Tuning an antibody Fv against a DUF1447 family protein

The target is a DUF1447 family protein from the Terrabacteria group, possibly a single domain of it. Its modelled binding site spans helix, strand and loop, bringing both ends of the chain together with residues from the middle.

Target sequence: MKVYKLNYQHHKDIVDDNVLTMFVTADNQDEVEAFAKKLHYKIEHLSPLTKKEFEDEKAKDSHYRLEHVDHYLN

Starting Fv: VH: EVQLQQSGAELARPGASVKLSCKASGYTYTVDIFQWVKQRPGQGLEWIGAIYLNTGDTRYIQNFKGKATLTADKSSSTAYMQLSSLASEDSAVYYCARLVKEIGQPPEEYWGQGTSVTVSS VL: DIVMTQSPASLSMAIGEKVTIRCITSTDEFVLVNWYQQKPGEPPKLLISEEGQRMPGVPSRFSSSGYGTDFVFTIENMLSEDVADYYCLQNSGYPYTFGGGTKLEIK

Co-folded model of the target and the binder:
């Protein structure tokens, strides 16, 4: 399992250009893309994180969003 | 109020089957997953499998493939586990747990009180 | 399957002492770990979720941390009400797997 940093927008908020960030656990990038498609998210940027990078991201924001692809793609 | 209601104790003979139930409140969630856990007397917890209420999709640990069959009724928010070909090692308490979540919200996890299954000749 | 090796299997602690329980994973990949408490005759209760988040109503003396393959659950200032069995669970990928458990008793 890997952790990805996902920068995205809501499809319904296309007029509102706010880019949101979440972290996603998945086996590969294709799963994250399928997750985003199912939830109607427009992907702005997607990158895998190392364990250290994810720990650094958690330290920056105590209210980060973490999602499990497995919860949605079944 | 009780979030998960499990069916009553089962007494069965070797070779029989039993079907356990786990009924949740009627509200459905975007993520709604029922999990099943076995605990033999004086032993630890053993994960059996999970079923997605919304799709019926299932996952099992290898040891329970062919032993346990998970089903669900979405309209009643009820998960079921059938144990087949019962043997003495199947005597245990079986718990269900429900993981529920809306998009962007923290998950919640609820446990039933367990169902005792006793297999005796 | 990911094996969770939990230690110790049993532990006797005096009131007010620090309790430490460890789970070590069999994989170098990301693992996320839940911690459960189980008292006799009761179902397991989730205390701390995968991100170190205490569930509502869980006292601040309970905490967890993890890095790599090594996950630690801590009770600061043990109380008599903390006597229970404790389990780690990896929920990073199916099948999910429990640690072997730790029986916590008062010395």
């Amino acid at each position: 399992m890997k952790v990805y940093k996902l920068n995205y927008q809501h499809h319904k908020d296309i007029v509102d250009d706010n880019v949101l960030t979440m972290f996603v656990t998945a086996d590969n990038q294709d799963e994250v893309e399928a997750f985003a498609k199912k939830l109607h998210y427009k992907i702005e940027h997607l990158s895998p994180l190392t364990k250290k990078e994810f720990e650094d991201e958690k330290a920056k924001d105590s209210h980060y969003r973490l999602e499990h692809v497995d919860h949605y793609l079944n | 109020e009780v979030q998960l209601q499990q069916s009553g104790a089962e007494l069965a003979r070797p070779g029989a089957s039993v079907k356990l139930s786990c009924k949740a409140s009627g509200y459905t969630y975007t993520v709604d997953i029922f999990q099943w856990v076995k605990q033999r007397p004086g032993q630890g917890l053993e994960w059996i499998g999970a079923i997605y209420l919304n799709t019926g999709d299932t996952r099992y640990i290898q040891n329970f493939k062919g032993k346990a069959t998970l089903t669900a009724d979405k309209s009643s928010s009820t998960a079921y586990m059938q144990l087949s070909s019962l043997a003495s090692e199947d005597s245990a308490v079986y718990y269900c747990a429900r993981l529920v979540k809306e998009i962007g919200q923290p998950p919640e996890e609820y446990w039933g009180q367990g169902t005792s299954v006793t297999v005796s000749s | 399957d990911i094996v969770m090796t939990q230690s110790p299997a049993s532990l006797s602690m005096a009131i007010g002492e620090k309790v430490t329980i460890r789970c070590i994973t069999s994989t170098d990949e990301f693992v996320l770990v839940n911690w459960y408490q189980q008292k006799p005759g009761e179902p397991p209760k989730l205390l701390i979720s995968e991100e170190g988040q205490r569930m509502p109503g869980v006292p601040s003396r309970f905490s967890s941390s993890g890095y790599g393959t090594d996950f630690v659950f801590t009770i600061e200032n043990m109380l008599s009400e903390d006597v229970a069995d404790y389990y780690c669970l990896q929920n990073s990928g199916y099948p999910y797997t429990f640690g072997g458990g730790t029986k916590l008793e008062i010395k």

Nothing here is measured: the structures are predictions, and every binding outcome is inferred from them. Binder residues carry HC or LC for the heavy or light chain, and target residues have neither prefix. Numbering is sequential along each chain.

In the starting model, HC Val31, Ile33, Tyr52 and Leu99 gather around target His71, while HC Lys101 forms a salt bridge with Glu67. LC Phe30 lies against Met1, Val3, Lys51 and Phe54. Each candidate is built on the running best and compared with it, and only improvements carry forward.

HC Tyr52 to Glu, in CDR-H2, scores below the starting design. The tyrosine rests against His71 and Asn74 and hydrogen-bonds to the Asp70 backbone, whereas the variant cannot be placed reliably. Losing the ring and bringing an acid near Asp70 are both plausible costs.

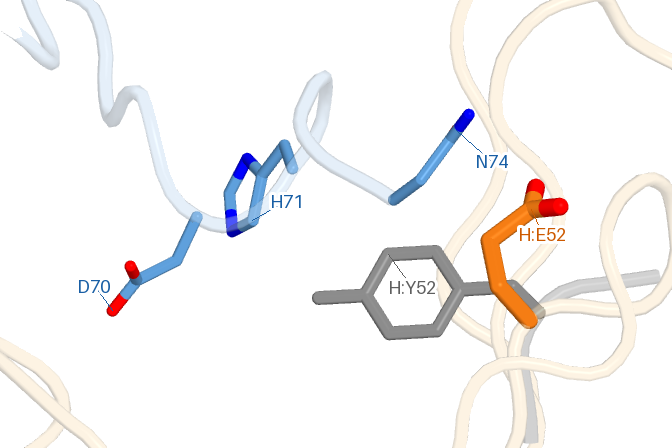
HC Tyr52 to Glu, with the old side chain gray, the new one orange, and target Asp70, His71 and Asn74 blue. Dashes in these pictures mark polar contacts in a single prediction; a bond that most other predictions lack is treated as absent in the text.

With HC Arg59 to Ser, HC Gly104 to Glu and LC Phe30 to Thr, predicted affinity falls sharply. The original HC residues only graze the target, so I suspect CDR-L1, where a small polar threonine would poorly cover Met1, Val3 and Phe54. No dependable pose emerges to support that reading.

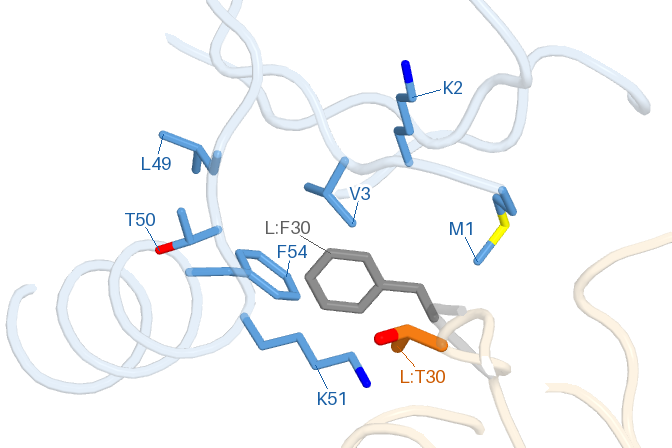
LC Phe30 to Thr, overlaid on the earlier pose, near target Met1, Val3, Lys51 and Phe54.

LC Asp28 to Leu leaves predicted binding about the same. This CDR-L1 position gives up its backbone hydrogen bond to Lys51 and finds no lasting replacement, suggesting that the bond is dispensable.

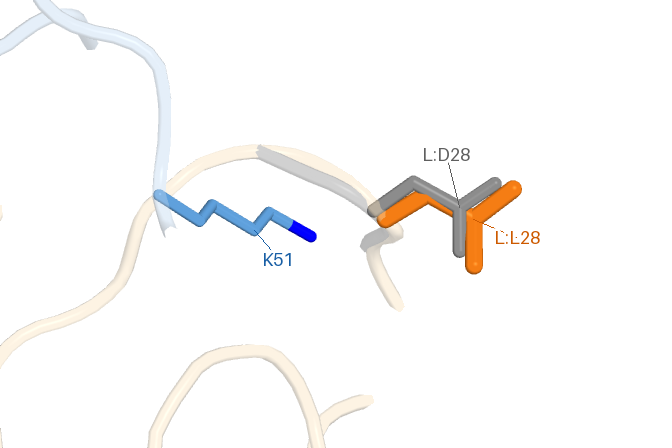
LC Asp28 to Leu beside target Lys51.

Combining HC Val31 to Tyr, HC Tyr52 to Gln and LC Gly93 to His is computed to be strongly unfavorable. Both original HC residues touch His71, while the CDR-L3 glycine brushes Asp70. The new pose is uncertain, but enlarging one neighbor of His71 and removing another's ring could spoil the fit.

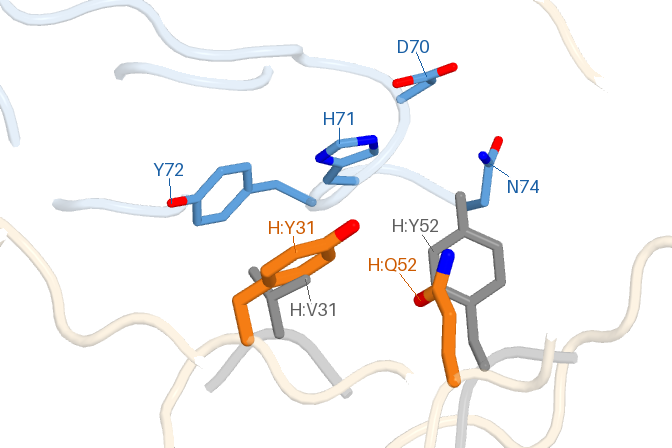
HC Val31 to Tyr and HC Tyr52 to Gln with target Asp70, His71, Tyr72 and Asn74.

HC Gly104 to Met with LC Glu51 to Asn scores about level with the running best. The CDR-H3 methionine reaches His10, and the CDR-L2 asparagine keeps Tyr64, adding a backbone hydrogen bond there but losing Leu66. Gains and losses may cancel.

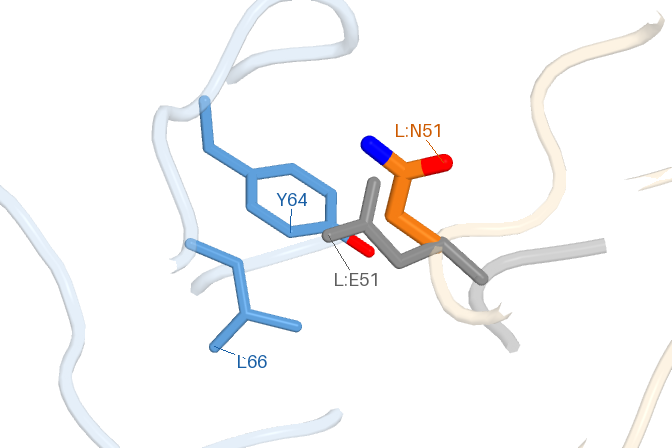
LC Glu51 to Asn beside target Tyr64 and Leu66.

Together, HC Asp57 to Glu, HC Arg59 to Ile and LC Ser92 to Arg are predicted to weaken binding greatly. The original CDR-H2 pair lies by Asn74, and the CDR-L3 serine skims Met1 and Asp70. Arginine may be too bulky there, though without a trustworthy pose the cause stays open.

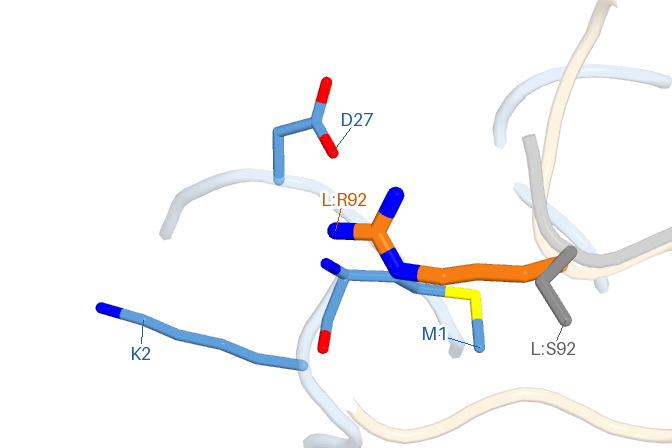
LC Ser92 to Arg, overlaid on the earlier pose, near target Met1, Lys2 and Asp27.

Predicted affinity rises with HC Asp57 to Asn, which becomes the running best. Both side chains sit against Asn74, so contacts do not explain the gain. Asn74 ends the modelled chain and Asp70 is nearby, so a neutral amide may suit this acidic neighborhood better.

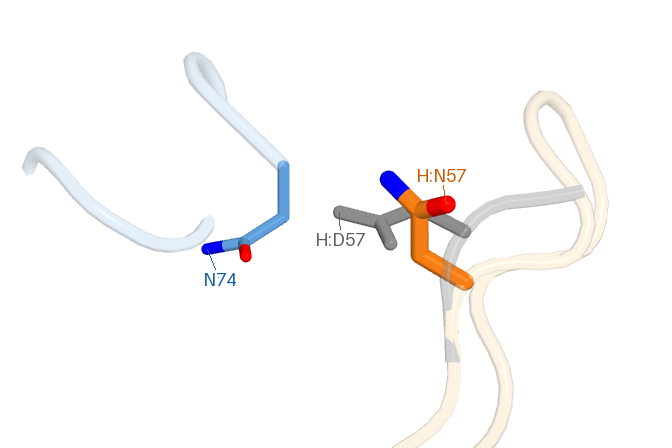
HC Asp57 to Asn beside target Asn74.

A candidate carrying HC Ile33 to Gln, HC Thr55 to Tyr and HC Lys101 to Arg scores far below the running best. The swaps disturb partners of His71, Asn74 and Glu67 across all the heavy-chain CDRs, and no convincing pose results. Arginine preserves the charge, but its effect cannot be separated from the others.

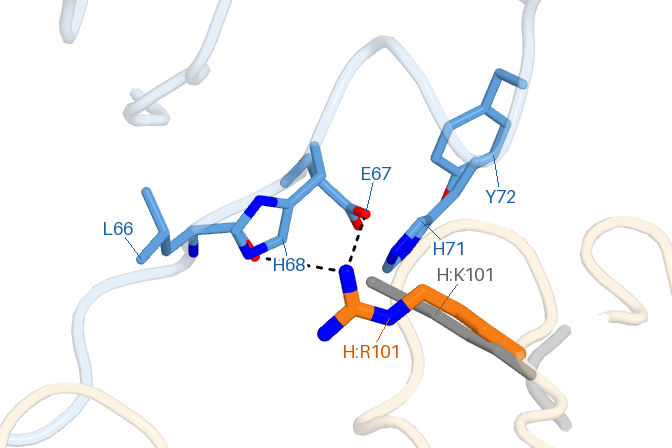
HC Lys101 to Arg with target Leu66, Glu67, His68, His71 and Tyr72.

LC Phe30 to Ile plus LC Gln53 to Ile is predicted to strengthen binding, and both are kept. LC Ile30 still covers Val3, Lys51 and Phe54, so this patch apparently needs no aromatic partner. LC Ile53, in CDR-L2, drops faint contacts with Ser62 and Tyr64. Elsewhere, HC Thr30 meets Tyr72, HC Thr55 bonds to the Asn74 backbone and LC Glu50 meets Leu66, hinting that the whole Fv seats better.

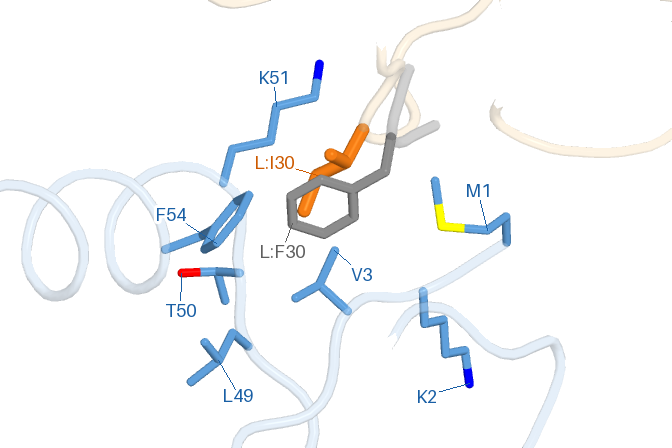
LC Phe30 to Ile among target Met1, Val3, Lys51 and Phe54.

HC Thr55 to Ser with LC Tyr94 to Asn is computed to be roughly neutral. The serine loses the bond to Asn74, while Asp70 gains a hydrogen bond from the CDR-L3 asparagine and a salt bridge from HC Arg59, perhaps an even trade.

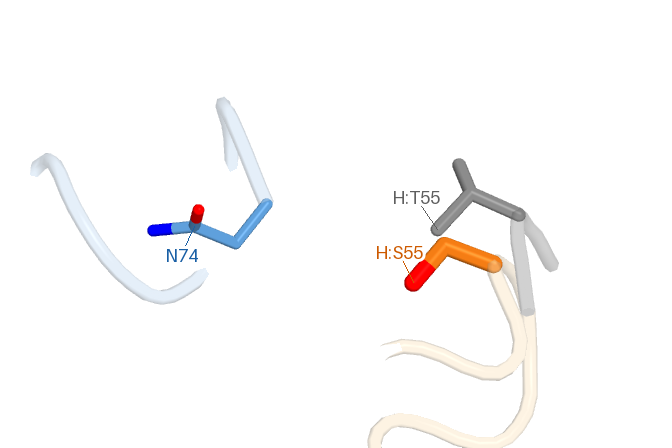
HC Thr55 to Ser beside target Asn74.

The combination of HC Ile103 to Pro, HC Pro106 to Glu and LC Glu29 to Asp scores above the running best and replaces it. The new proline keeps Leu39 and adds Tyr72, and the neighboring HC Gly104 backbone now bonds to Glu67, so proline may hold CDR-H3 in a useful shape. HC Glu106 only brushes His63. LC Asp29 loses a bond to the Met1 backbone, though LC Ile30 and Leu32 now lean on Met1.

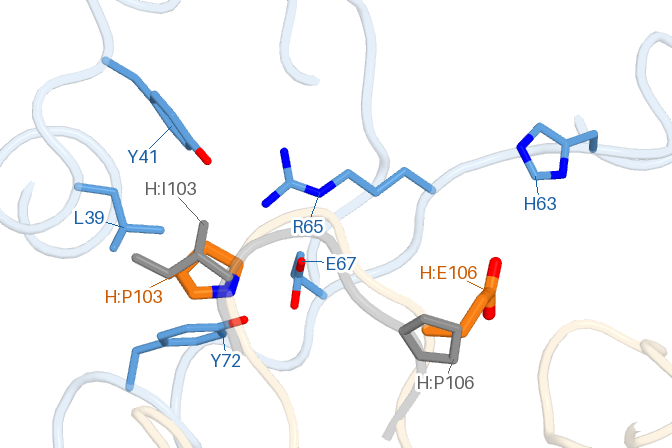
HC Ile103 to Pro and HC Pro106 to Glu near target Leu39, His63, Glu67 and Tyr72.

LC Glu50 to Tyr with LC Asn91 to Tyr is computed to be unfavorable. The CDR-L2 tyrosine reproduces the glutamate's packing against Leu66 and His68 and its hydrogen bond to His68, while the CDR-L3 position stays peripheral. Contacts leave the drop unexplained, though lost charge or added bulk could matter.

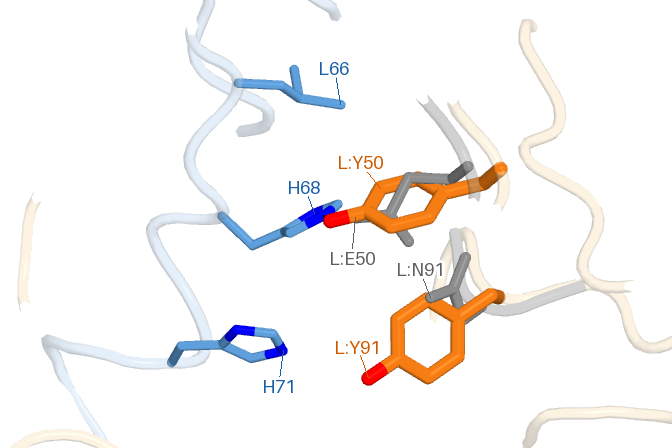
LC Glu50 to Tyr and LC Asn91 to Tyr with target Leu66, His68 and His71.

Predicted affinity hardly moves with HC Glu102 to Phe. Either side chain merely grazes Tyr72 from CDR-H3, so the ring seems to find little to cover.

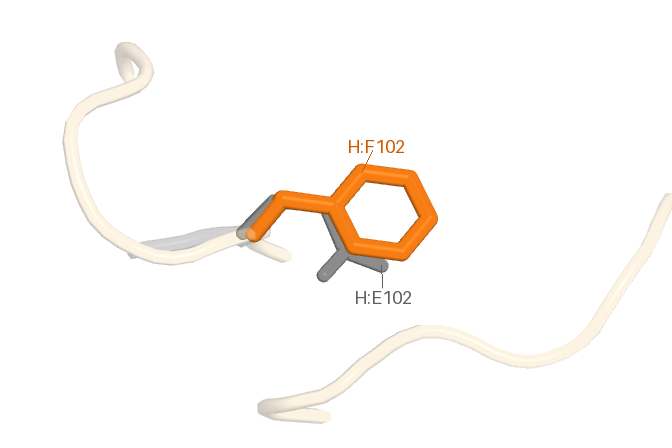
HC Glu102 to Phe, with no target residue close enough to draw.

HC Thr55 to Ala, HC Asn57 to Arg and LC Asp29 to Phe together score below the running best. The arginine makes a salt bridge with Asp70 and bonds to the Asp70 and Leu73 backbones, while the phenylalanine stays marginal near Lys51. However, alanine cannot keep threonine's bond to Asn74, and HC Tyr52 and Arg59 also lose contacts there. Those losses may outweigh the arginine's additions.

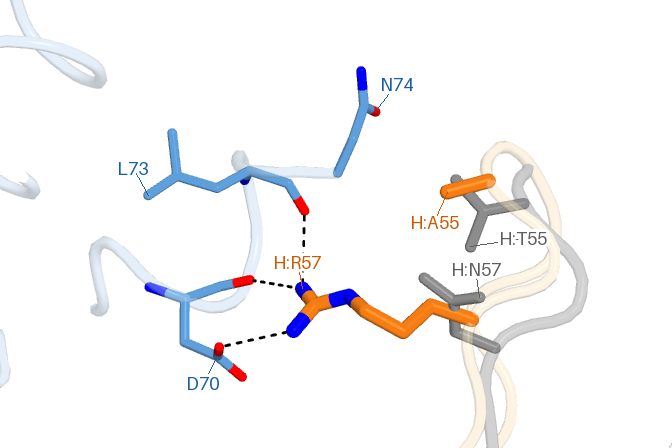
HC Asn57 to Arg and HC Thr55 to Ala with target Asp70, Leu73 and Asn74.

LC Ile30 to Leu is predicted to weaken binding severely. Leucine retains Met1, Val3 and Phe54 but loses Lys51, and LC Leu32 comes off Leu66. New contacts elsewhere, including a salt bridge from LC Glu51 to Lys58, do not compensate. Since these side chains are isomers, the patch appears to select for shape as well as hydrophobicity.

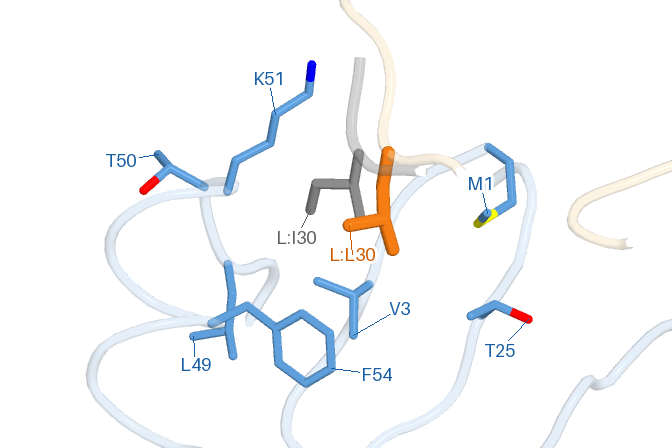
LC Ile30 to Leu among target Met1, Val3, Lys51 and Phe54.

When HC Thr55 to Ala is paired with LC Asn91 to Ile, predicted affinity falls. The LC position still only skims His68. Alanine again loses the Asn74 backbone bond, and HC Tyr52 and Arg59 again lose contacts with Asn74. That implicates the missing hydroxyl, although no candidate isolates it.

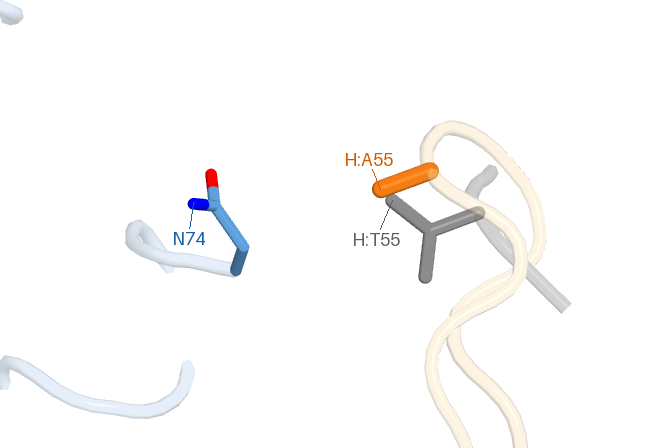
HC Thr55 to Ala beside target Asn74.

HC Thr55 to Ser, HC Leu99 to Tyr and LC Asn91 to Leu are computed to be favorable as a set, and all carry forward. Serine keeps a hydroxyl and, this time, the Asn74 backbone bond. The CDR-H3 tyrosine lies against His71, which the leucine by now only grazes, and LC Leu91 remains marginal at His68. Better packing around His71 is a likely contributor.

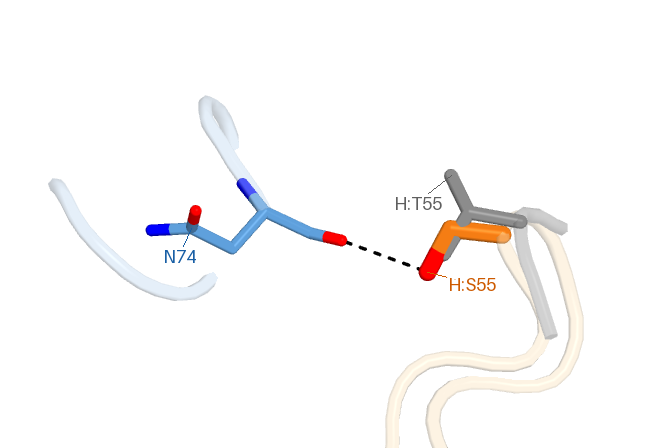
HC Thr55 to Ser next to target Asn74.

A candidate with HC Glu102 to Lys, HC Pro107 to Val and LC Val33 to Ile scores below the running best. None of these positions engages the target firmly before or after, and HC Lys101 actually gains contacts with Leu66 and Glu67. The cause may lie in charge or loop conformation, since the contacts offer none.

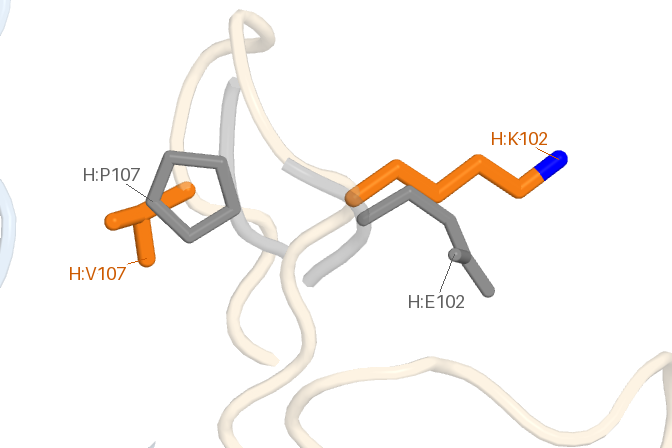
HC Glu102 to Lys and HC Pro107 to Val, with no target residue close enough to draw.

The overall best carries HC Ser55, Asn57, Tyr99, Pro103 and Glu106 with LC Asp29, Ile30, Ile53 and Leu91. It scores far above the start, and its interface is confidently predicted.

Final Fv: VH: EVQLQQSGAELARPGASVKLSCKASGYTYTVDIFQWVKQRPGQGLEWIGAIYLNSGNTRYIQNFKGKATLTADKSSSTAYMQLSSLASEDSAVYYCARYVKEPGQEPEEYWGQGTSVTVSS VL: DIVMTQSPASLSMAIGEKVTIRCITSTDDIVLVNWYQQKPGEPPKLLISEEGIRMPGVPSRFSSSGYGTDFVFTIENMLSEDVADYYCLQLSGYPYTFGGGTKLEIK

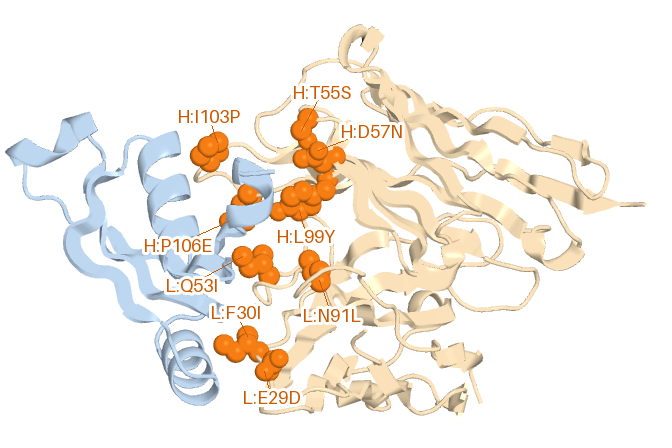
The final complex, with the target pale blue, the binder pale orange and side chains that differ from the start as orange spheres.

The predictions favor a binder that surrounds target His71 and Tyr72 with nonpolar and aromatic side chains, here HC Val31, Ile33, Tyr52, Tyr99 and Pro103. Beside Asn74 they favor a small hydroxyl residue at HC 55 and a neutral amide at HC 57. Polar partners complete this region, with HC Arg59 at Asp70, HC Lys101 at Glu67 and LC Glu50 at His68. For the patch of Met1, Val3, Lys51 and Phe54, the models favor isoleucine at LC 30.

The clearest things to avoid, from single swaps, are leucine at LC 30, glutamate at HC 52 and aspartate at HC 57. Combined swaps also argue, less directly, against alanine at HC 55, threonine at LC 30 and reshaping several neighbors of His71 at once. Extra salt bridges are no guarantee of higher predicted affinity when existing packing and hydrogen bonds are lost along the way.